# A nanobody against a carrier domain, one mutant at a time

The starting design was a 126-residue nanobody that rested all three CDR loops on the C-terminal helices and adjoining loops of its target, a carrier domain-containing protein from Amycolatopsis pithecellobii.

Target sequence: MVNQTKQISEADAIRSWLRQQISQHTDRSLDLLENDVPLSSYGMDSISAISLAVEIEERYGLELDTDTLWEYRTIDRLVQLLTTLTPA

Starting nanobody: QVQLVESGGGLVQAGGSLRLSCAASGNIGKYYVMGWYRQTPGSQRELVATIARRGGRFAGNTNYVDSVKGRFTISGDNAKNTVYLQMSSLKPEDTAVYYCNLKLPSYDTVEVYDYWGQGTQVTVSS

Computed backbone of the complex, before any changes:
Amino acid sequence: MVNQTKQISEADAIRSWLRQQISQHTDRSLDLLENDVPLSSYGMDSISAISLAVEIEERYGLELDTDTLWEYRTIDRLVQLLTTLTPA
Amino acid sequence: QVQLVESGGGLVQAGGSLRLSCAASGNIGKYYVMGWYRQTPGSQRELVATIARRGGRFAGNTNYVDSVKGRFTISGDNAKNTVYLQMSSLKPEDTAVYYCNLKLPSYDTVEVYDYWGQGTQVTVSS
């Protein structure tokens, strides 16, 4: 129970942080970001994708490139990747 | 079709050392967690140590159960997709079957796949 509750809280924190960065890079309000929609649908260009990958690496220590970011392509899949690889 | 091959178990006197190895085969990419669990008869498997691969190499993203901190070290070799557990200052209470584990995030769903080795016996005599 405790470990499951902690992991849910950490996933929510990761999701919230990702949504904030994407909102700023795409100039879209948080209410317009859907967790299961590809990031490319929000008009995210290559410079913004590189910036997001750097931000993720700095915050979570996960080595990402833009190809990996497009491969996982949605907020939900990025959250799954980060929660799996970033132990509490 | 992932296989985990464990080695390095055996019998050792208290205070001694052993090194366990676990080699992962198959296409597992560069994002996964490997680790070691142990189990005695009548008990559930206990986490011993984990290490994450977060892209190019196994990083210093290790976790240990408190009872082994300072005595056991987990490490990895990216080129061989292999993790090692260096066990030092072994105690009789470390006697158990040690299992290798791989947690592999799916690229096409939000699920994480668990893979387990068959286990290797470690016996520490007093």
């Amino acid at each position: 129970m405790v470990n499951q509750t902690k992991q849910i809280s950490e996933a929510d924190a990761i999701r919230s942080w990702l949504r904030q960065q994407i909102s700023q890079h795409t100039d879209r309000s948080l209410d317009l970001l859907e967790n299961d929609v590809p990031l490319s649908s929000y008009g995210m260009d290559s410079i913004s994708a590189i910036s997001l990958a750097v931000e993720i690496e700095e915050r979570y220590g996960l080595e990402l490139d833009t190809d990996t970011l497009w491969e996982y392509r949605t907020i939900d899949r990025l959250v799954q990747l980060l929660t799996t690889l970033t132990p509490a | 079709q992932v296989q985990l091959v464990e080695s390095g178990g055996g019998l050792v006197q208290a205070g001694g050392s052993l090194r366990l190895s676990c080699a992962a085969s198959g296409n597992i990419g560069k994002y996964y967690v490997m680790g070691w669990y142990r189990q005695t008869p009548g008990s559930q498997r206990e986490l011993v140590a984990t290490i994450a691969r977060r892209g190019g190499r196994f990083a210093g993203n290790t976790n240990y159960v408190d009872s082994v901190k300072g005595r056991f070290t987990i490490s990895g070799d990216n080129a061989k997709n292999t993790v090692y557990l260096q066990m030092s200052s072994l105690k009789p209470e470390d006697t158990a079957v040690y299992y290798c584990n791989l947690k592999l995030p799916s690229y096409d769903t939000v699920e994480v796949y668990d893979y387990w080795g068959q286990g290797t016996q470690v016996t520490v005599s007093s």

Numbering is sequential along each chain, with no antibody scheme applied. Every structure and outcome here is a computed prediction, untested in the lab.

In CDR1, Tyr31 lay against the target's Leu62, Thr68, Leu81 and Leu85. In CDR2, Arg54 and Gly56 hydrogen-bonded to target Glu63. CDR3 set Pro105 against the target's Leu81 and Thr84, and Val112 against Thr84, while its backbone bonded to target Arg77 and Gln80. Each mutant was made from, and compared with, the incumbent, the best design so far.

## CDR2 and CDR3 on either side of the leucine patch

The sequence containing R54Y+P105L was predicted to bind more loosely. Arg54 had hydrogen-bonded to the target backbone at Tyr60, Glu63 and Leu85, and Pro105 had covered target Leu81 and Thr84. The mutant could not be placed reliably, so its contacts offered no explanation.

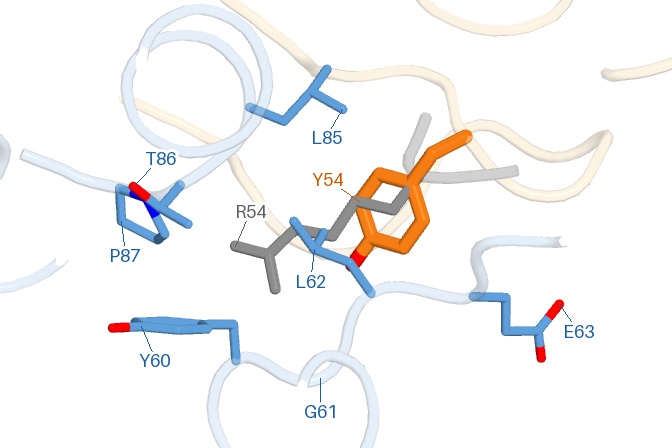
R54Y near target Tyr60, Leu62, Glu63 and Leu85, with the old side chain gray, the new one orange and target residues blue. Each close-up shows one of several predicted models, with close polar atoms joined by dashes; the discussion ignores those that don't recur across predictions.

R54T+Y107P was predicted to improve binding greatly, and this mutant became the incumbent. The smaller Thr54 kept a hydrogen bond to the backbone of target Glu63 and contact with Leu85. Where Tyr107 had only grazed the target, Pro107 nestled against its Glu71 and Tyr72 and made a backbone hydrogen bond to Arg77. The nanobody's Lys30 also reached the acidic target residues Asp65, Asp67 and Glu71, although Tyr31 and Gly56 gave up bonds to target Glu63. Proline may have stiffened CDR3 in a useful shape, but neither mutation was tried alone.

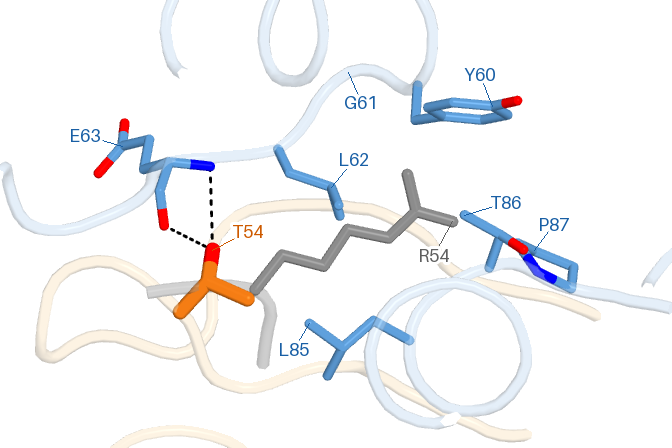
R54T near target Tyr60, Leu62, Glu63 and Leu85.

Scoring P105F+P107L suggested much poorer predicted binding. Both prolines had touched target Tyr72, Pro105 through a backbone hydrogen bond and Pro107 through packing. No dependable pose emerged, though larger side chains on a freer backbone may have spoiled that fit.

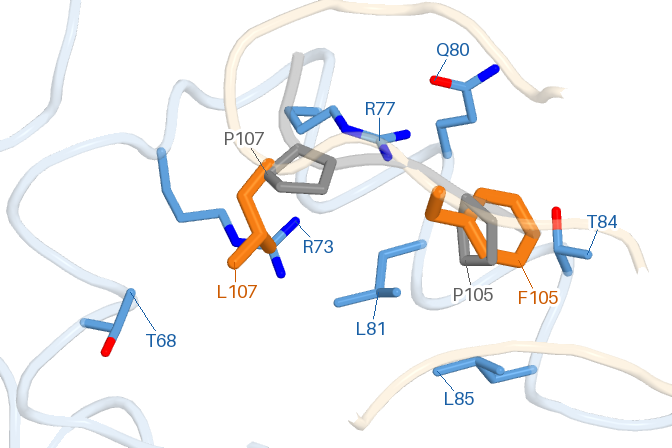
P105F+P107L with target Arg77, Gln80, Leu81 and Thr84.

The sequence containing A52V+G55V+V110I was predicted to bind more tightly and took over as incumbent. Val52 packed against target Leu85, which alanine had hardly reached. Val55 traded glycine's backbone hydrogen bond for packing on target Glu63 and Leu64. Ile110 kept a backbone bond to target Gln80 but lost valine's contact with Asp76 and Arg77. Lys30 also lost its salt bridge to target Asp67, and Thr54 eased off target Leu85. The added nonpolar contact in CDR2 plausibly outweighed these losses.

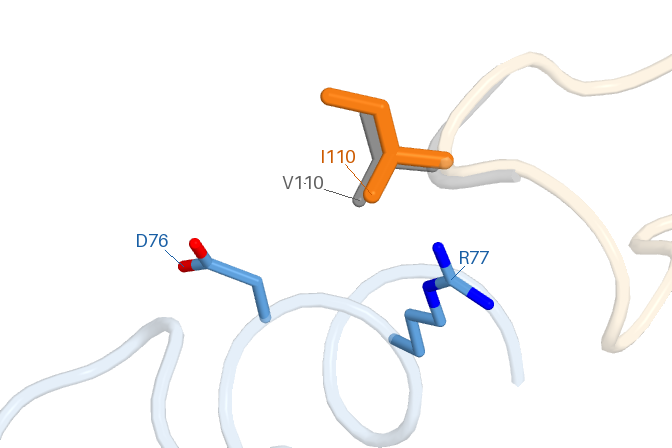
V110I beside target Asp76 and Arg77.

D108Q+I110T was expected to make no real difference to binding and was not kept. Gln108 gained a backbone hydrogen bond to target Arg77, while Thr110 touched target Asp76 and retained the bond to Gln80. Backbone bonds need no particular side chain, which may explain why these swaps were tolerated.

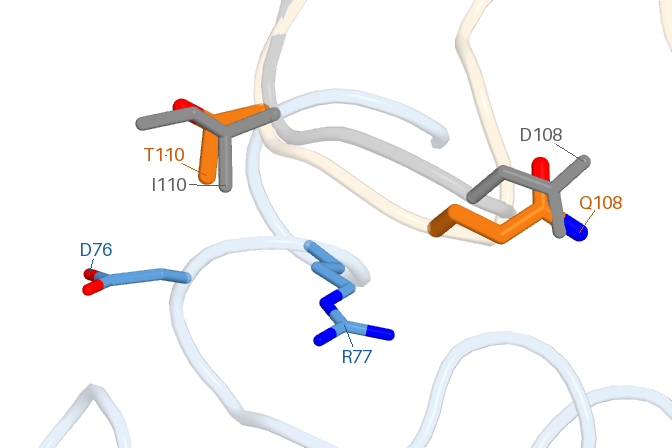
D108Q+I110T beside target Asp76 and Arg77.

## CDR1 and the acidic rim

Scoring Y31F+T54D suggested poorer modelled binding. In the incumbent, Tyr31 sat among the target's Leu64, Thr68, Tyr72, Leu81 and Leu85, hydrogen-bonding to Thr68 and the Asp65 backbone. Phenylalanine, lacking the hydroxyl, preserved the packing but neither bond. Asp54 bonded to the backbone of target Glu63 but put a negative charge beside its carboxylate. Either change could have been costly.

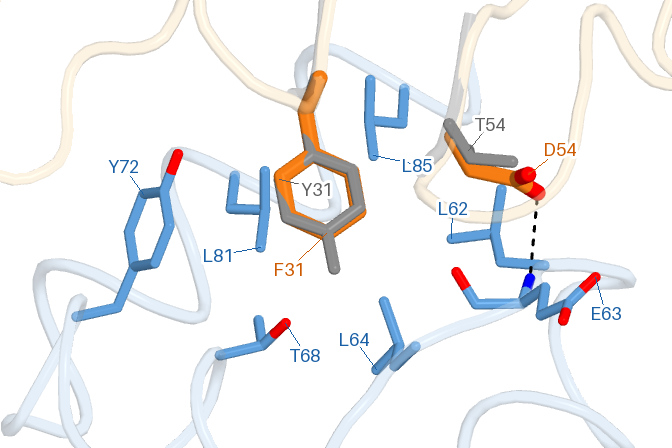
Y31F+T54D with target Glu63, Leu64, Thr68, Tyr72 and Leu81.

The sequence containing K30R+S106M+I110Y was predicted to bind far more loosely. Arg30 kept lysine's salt bridges to target Asp65 and Glu71 but not its packing on Asp65. Met106 stayed as peripheral as serine, and Tyr110 added contact with target Asp76 and Arg77. Tyr31 lost its bond to the target backbone, yet the contacts did not clearly explain so large a drop.

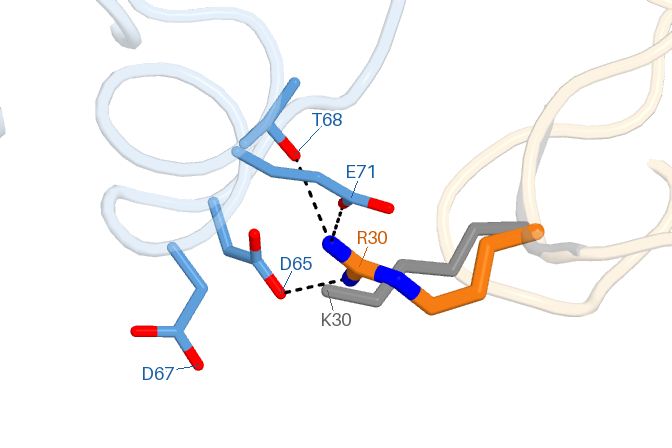
K30R facing target Asp65, Asp67, Thr68 and Glu71.

Y31I+V55L+R57Y was expected to impair binding severely. Ile31 reached only target Thr68 and Leu85 and made no hydrogen bonds. Tyr57 replaced arginine's salt bridge to target Glu63 with a hydrogen bond, and Lys30 lost its bridge to target Glu71. Leu55 extended its packing to target Asp65, apparently too little compensation.

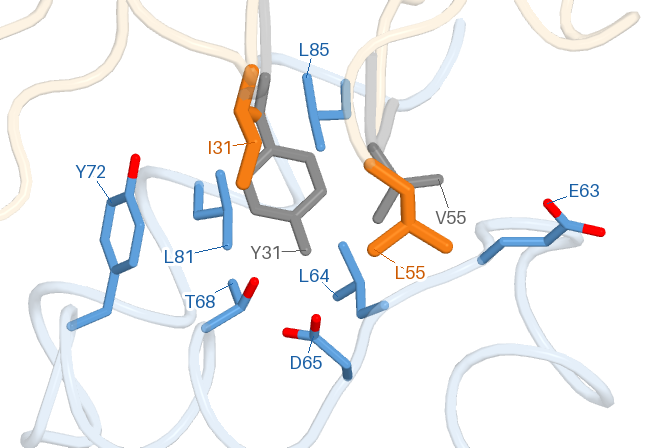
Y31I+V55L with target Glu63, Leu64, Asp65, Thr68 and Leu85.

Scoring Y31W+P107L pointed to much poorer predicted binding. Both original residues had leaned on target Tyr72, and the mutant found no convincing pose. Tryptophan may have been too large for the tyrosine site, but the loss of Pro107 was an equally plausible cause.

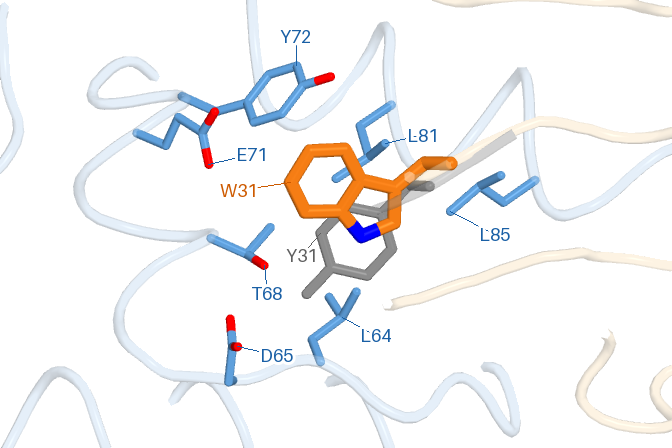
Y31W among target Leu64, Thr68, Tyr72, Leu81 and Leu85.

## The target's Glu63 loop and its neighbors

The sequence containing T54Y+V112Q was predicted to bind far more loosely. Thr54 had by now only skimmed the target, whereas Tyr54 packed against its Glu63 and bonded to that residue's backbone. Gln112 exchanged valine's contact with target Gln80 for packing and a hydrogen bond at Thr84. Meanwhile the nanobody's Tyr31, Val33 and Val55 lost packing on target Tyr72, Thr84 and Glu63, respectively. The new contacts seemed to displace more useful ones.

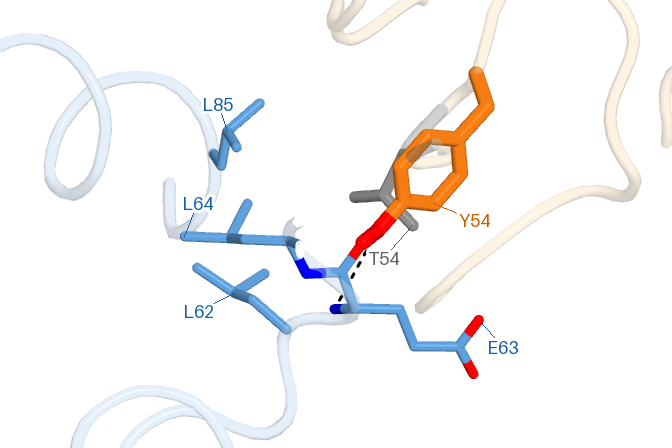
T54Y beside target Leu62, Glu63, Leu64 and Leu85.

T54I+D108L was expected to impair binding. Ile54 settled onto target Leu62 and Glu63, but its neighbor Val55 came away from target Glu63 and Leu64. Leu108, like the aspartate, only brushed target Arg77, likely leaving a greasy side chain exposed for no return.

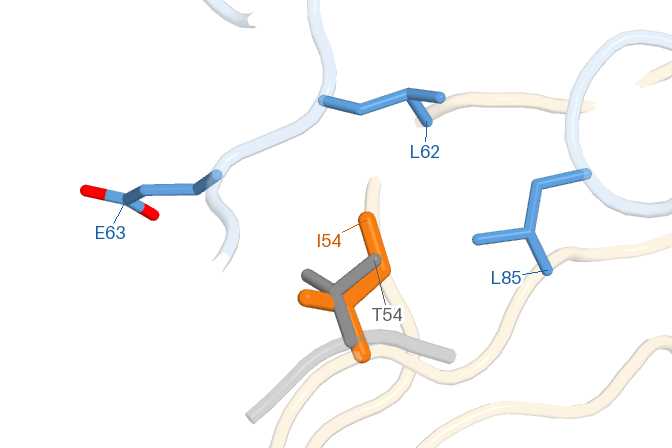
T54I beside target Leu62, Glu63 and Leu85.

Scoring Y31S+P107N suggested much poorer modelled binding. Serine scarcely reached the surface that tyrosine had covered, and Lys30 lost its salt bridge to target Glu71. Asn107 kept proline's contacts and added a hydrogen bond to that glutamate. The vacated tyrosine site therefore looked the likelier cause, although a more flexible CDR3 could have contributed.

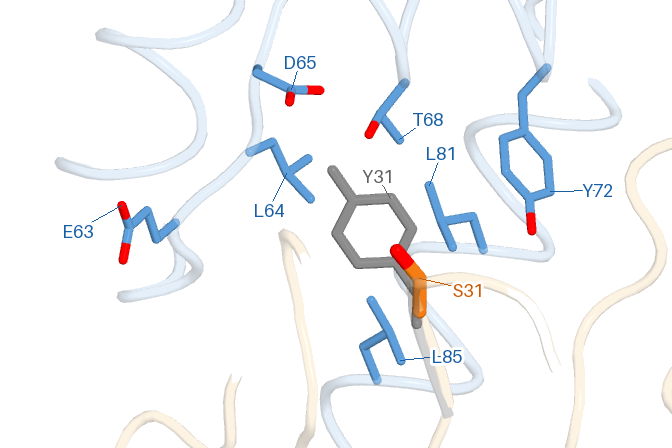
Y31S among target Leu64, Thr68, Tyr72, Leu81 and Leu85.

The sequence containing Y31I+V55R+D108Y was predicted to bind more loosely. Ile31 touched target Thr68, Leu81 and Leu85 but lacked tyrosine's hydrogen bonds and its reach to Leu64 and Tyr72. Arg55 lay against target Glu63 without a salt bridge and lost valine's contact with Leu64. Tyr108 remained marginal, and Lys30 lost both its salt bridges.

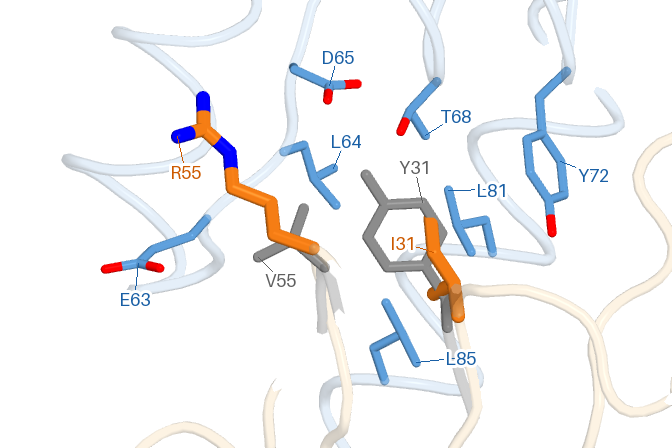
Y31I+V55R with target Glu63, Leu64, Thr68, Leu81 and Leu85.

V55K+V112H was expected to weaken binding. Lys55 spread along the target from Glu63 to Asp65, farther than valine, but formed no salt bridge. His112 packed against target Thr84 instead of Gln80. Although CDR3 gained backbone hydrogen bonds, Val33 came off target Thr84, and target Tyr72 lost its packing with Tyr31 and its bond to Pro105. Similar losses had accompanied V112Q, hinting that larger residues at 112 shifted the nanobody's seating.

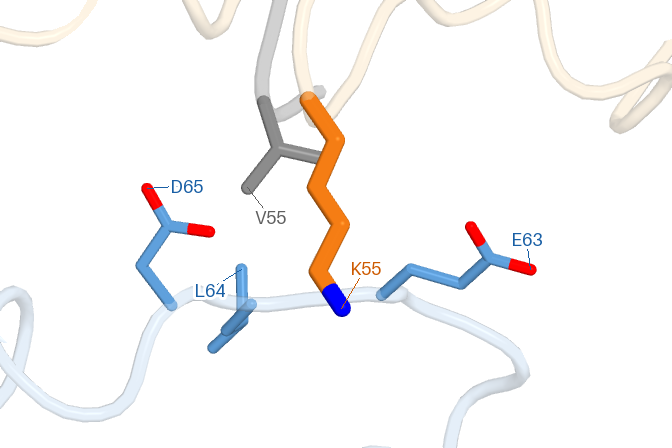
V55K along target Glu63, Leu64 and Asp65.

## The base of CDR2 and the CDR3 prolines

Scoring T50I+K103Q+P107I suggested much poorer predicted binding. Ile50 made fuller contact with target Pro87 than threonine had, while Gln103, like lysine, hardly met target Thr84. Ile107 kept proline's contacts and added target Glu71, but Pro105 lost its backbone bond to target Tyr72. The contacts alone did not account for the size of the decline.

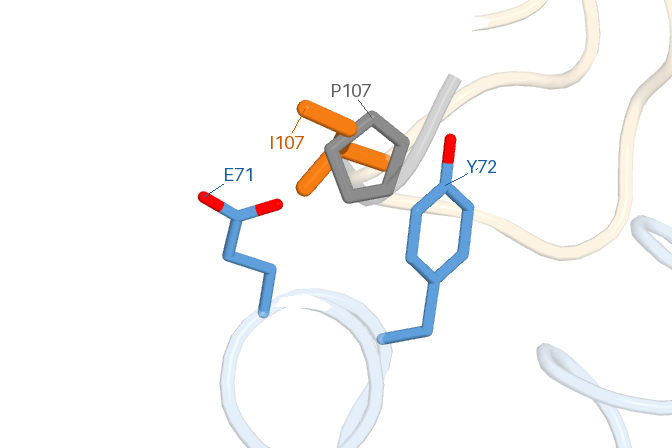
P107I beside target Glu71 and Tyr72.

The sequence containing T50Y+P105W was predicted to bind far more loosely. Large aromatic residues replaced Thr50, at the edge of target Pro87, and Pro105, against target Leu81 and Thr84. Crowding was plausible, but no trustworthy pose was available to confirm it.

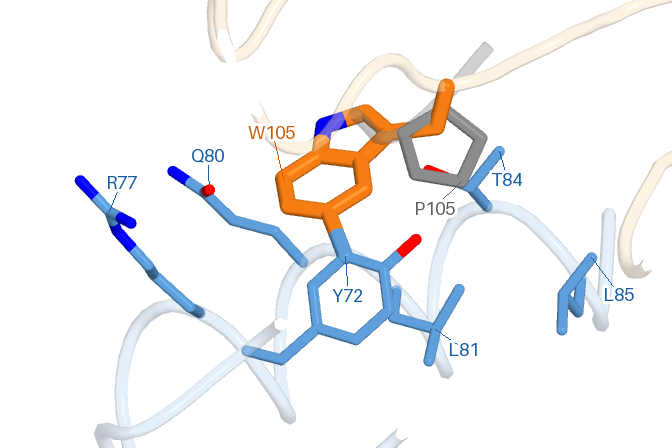
P105W with target Tyr72, Gln80, Leu81 and Thr84.

## The whole interface

The best design carried A52V+R54T+G55V+Y107P+V110I. It was predicted to bind far better than the start, with moderate confidence in the modelled interface.

Final nanobody: QVQLVESGGGLVQAGGSLRLSCAASGNIGKYYVMGWYRQTPGSQRELVATIVRTVGRFAGNTNYVDSVKGRFTISGDNAKNTVYLQMSSLKPEDTAVYYCNLKLPSPDTIEVYDYWGQGTQVTVSS

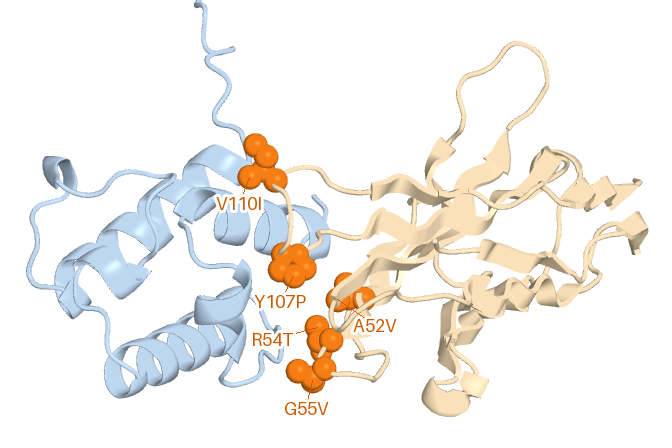
The final complex, with the target pale blue, the nanobody pale orange and side chains that differ from the start as orange spheres.

The predictions favored a binder anchored by Tyr31, its ring on the target's leucine-rich patch and its hydroxyl available for hydrogen bonding. Compact valines at binder positions 33, 52, 55 and 112 extended the packing, while Lys30 paired with target Asp65 and Glu71, and Arg57 with target Glu63. In CDR3, the predictions favored prolines at 105 and 107 beside target Tyr72, with backbone bonds to target Arg77 and Gln80. Binder position 54 fared best with a small, neutral threonine.

Because mutations always came in groups, the warnings are tentative. The predictions argued against replacing the binder's Tyr31 or either proline, adding bulk or negative charge at 54, placing long basic side chains at 55, or enlarging 112. They also gave little reason to chase extra contacts at the rim when those came at the expense of the packing around Tyr31.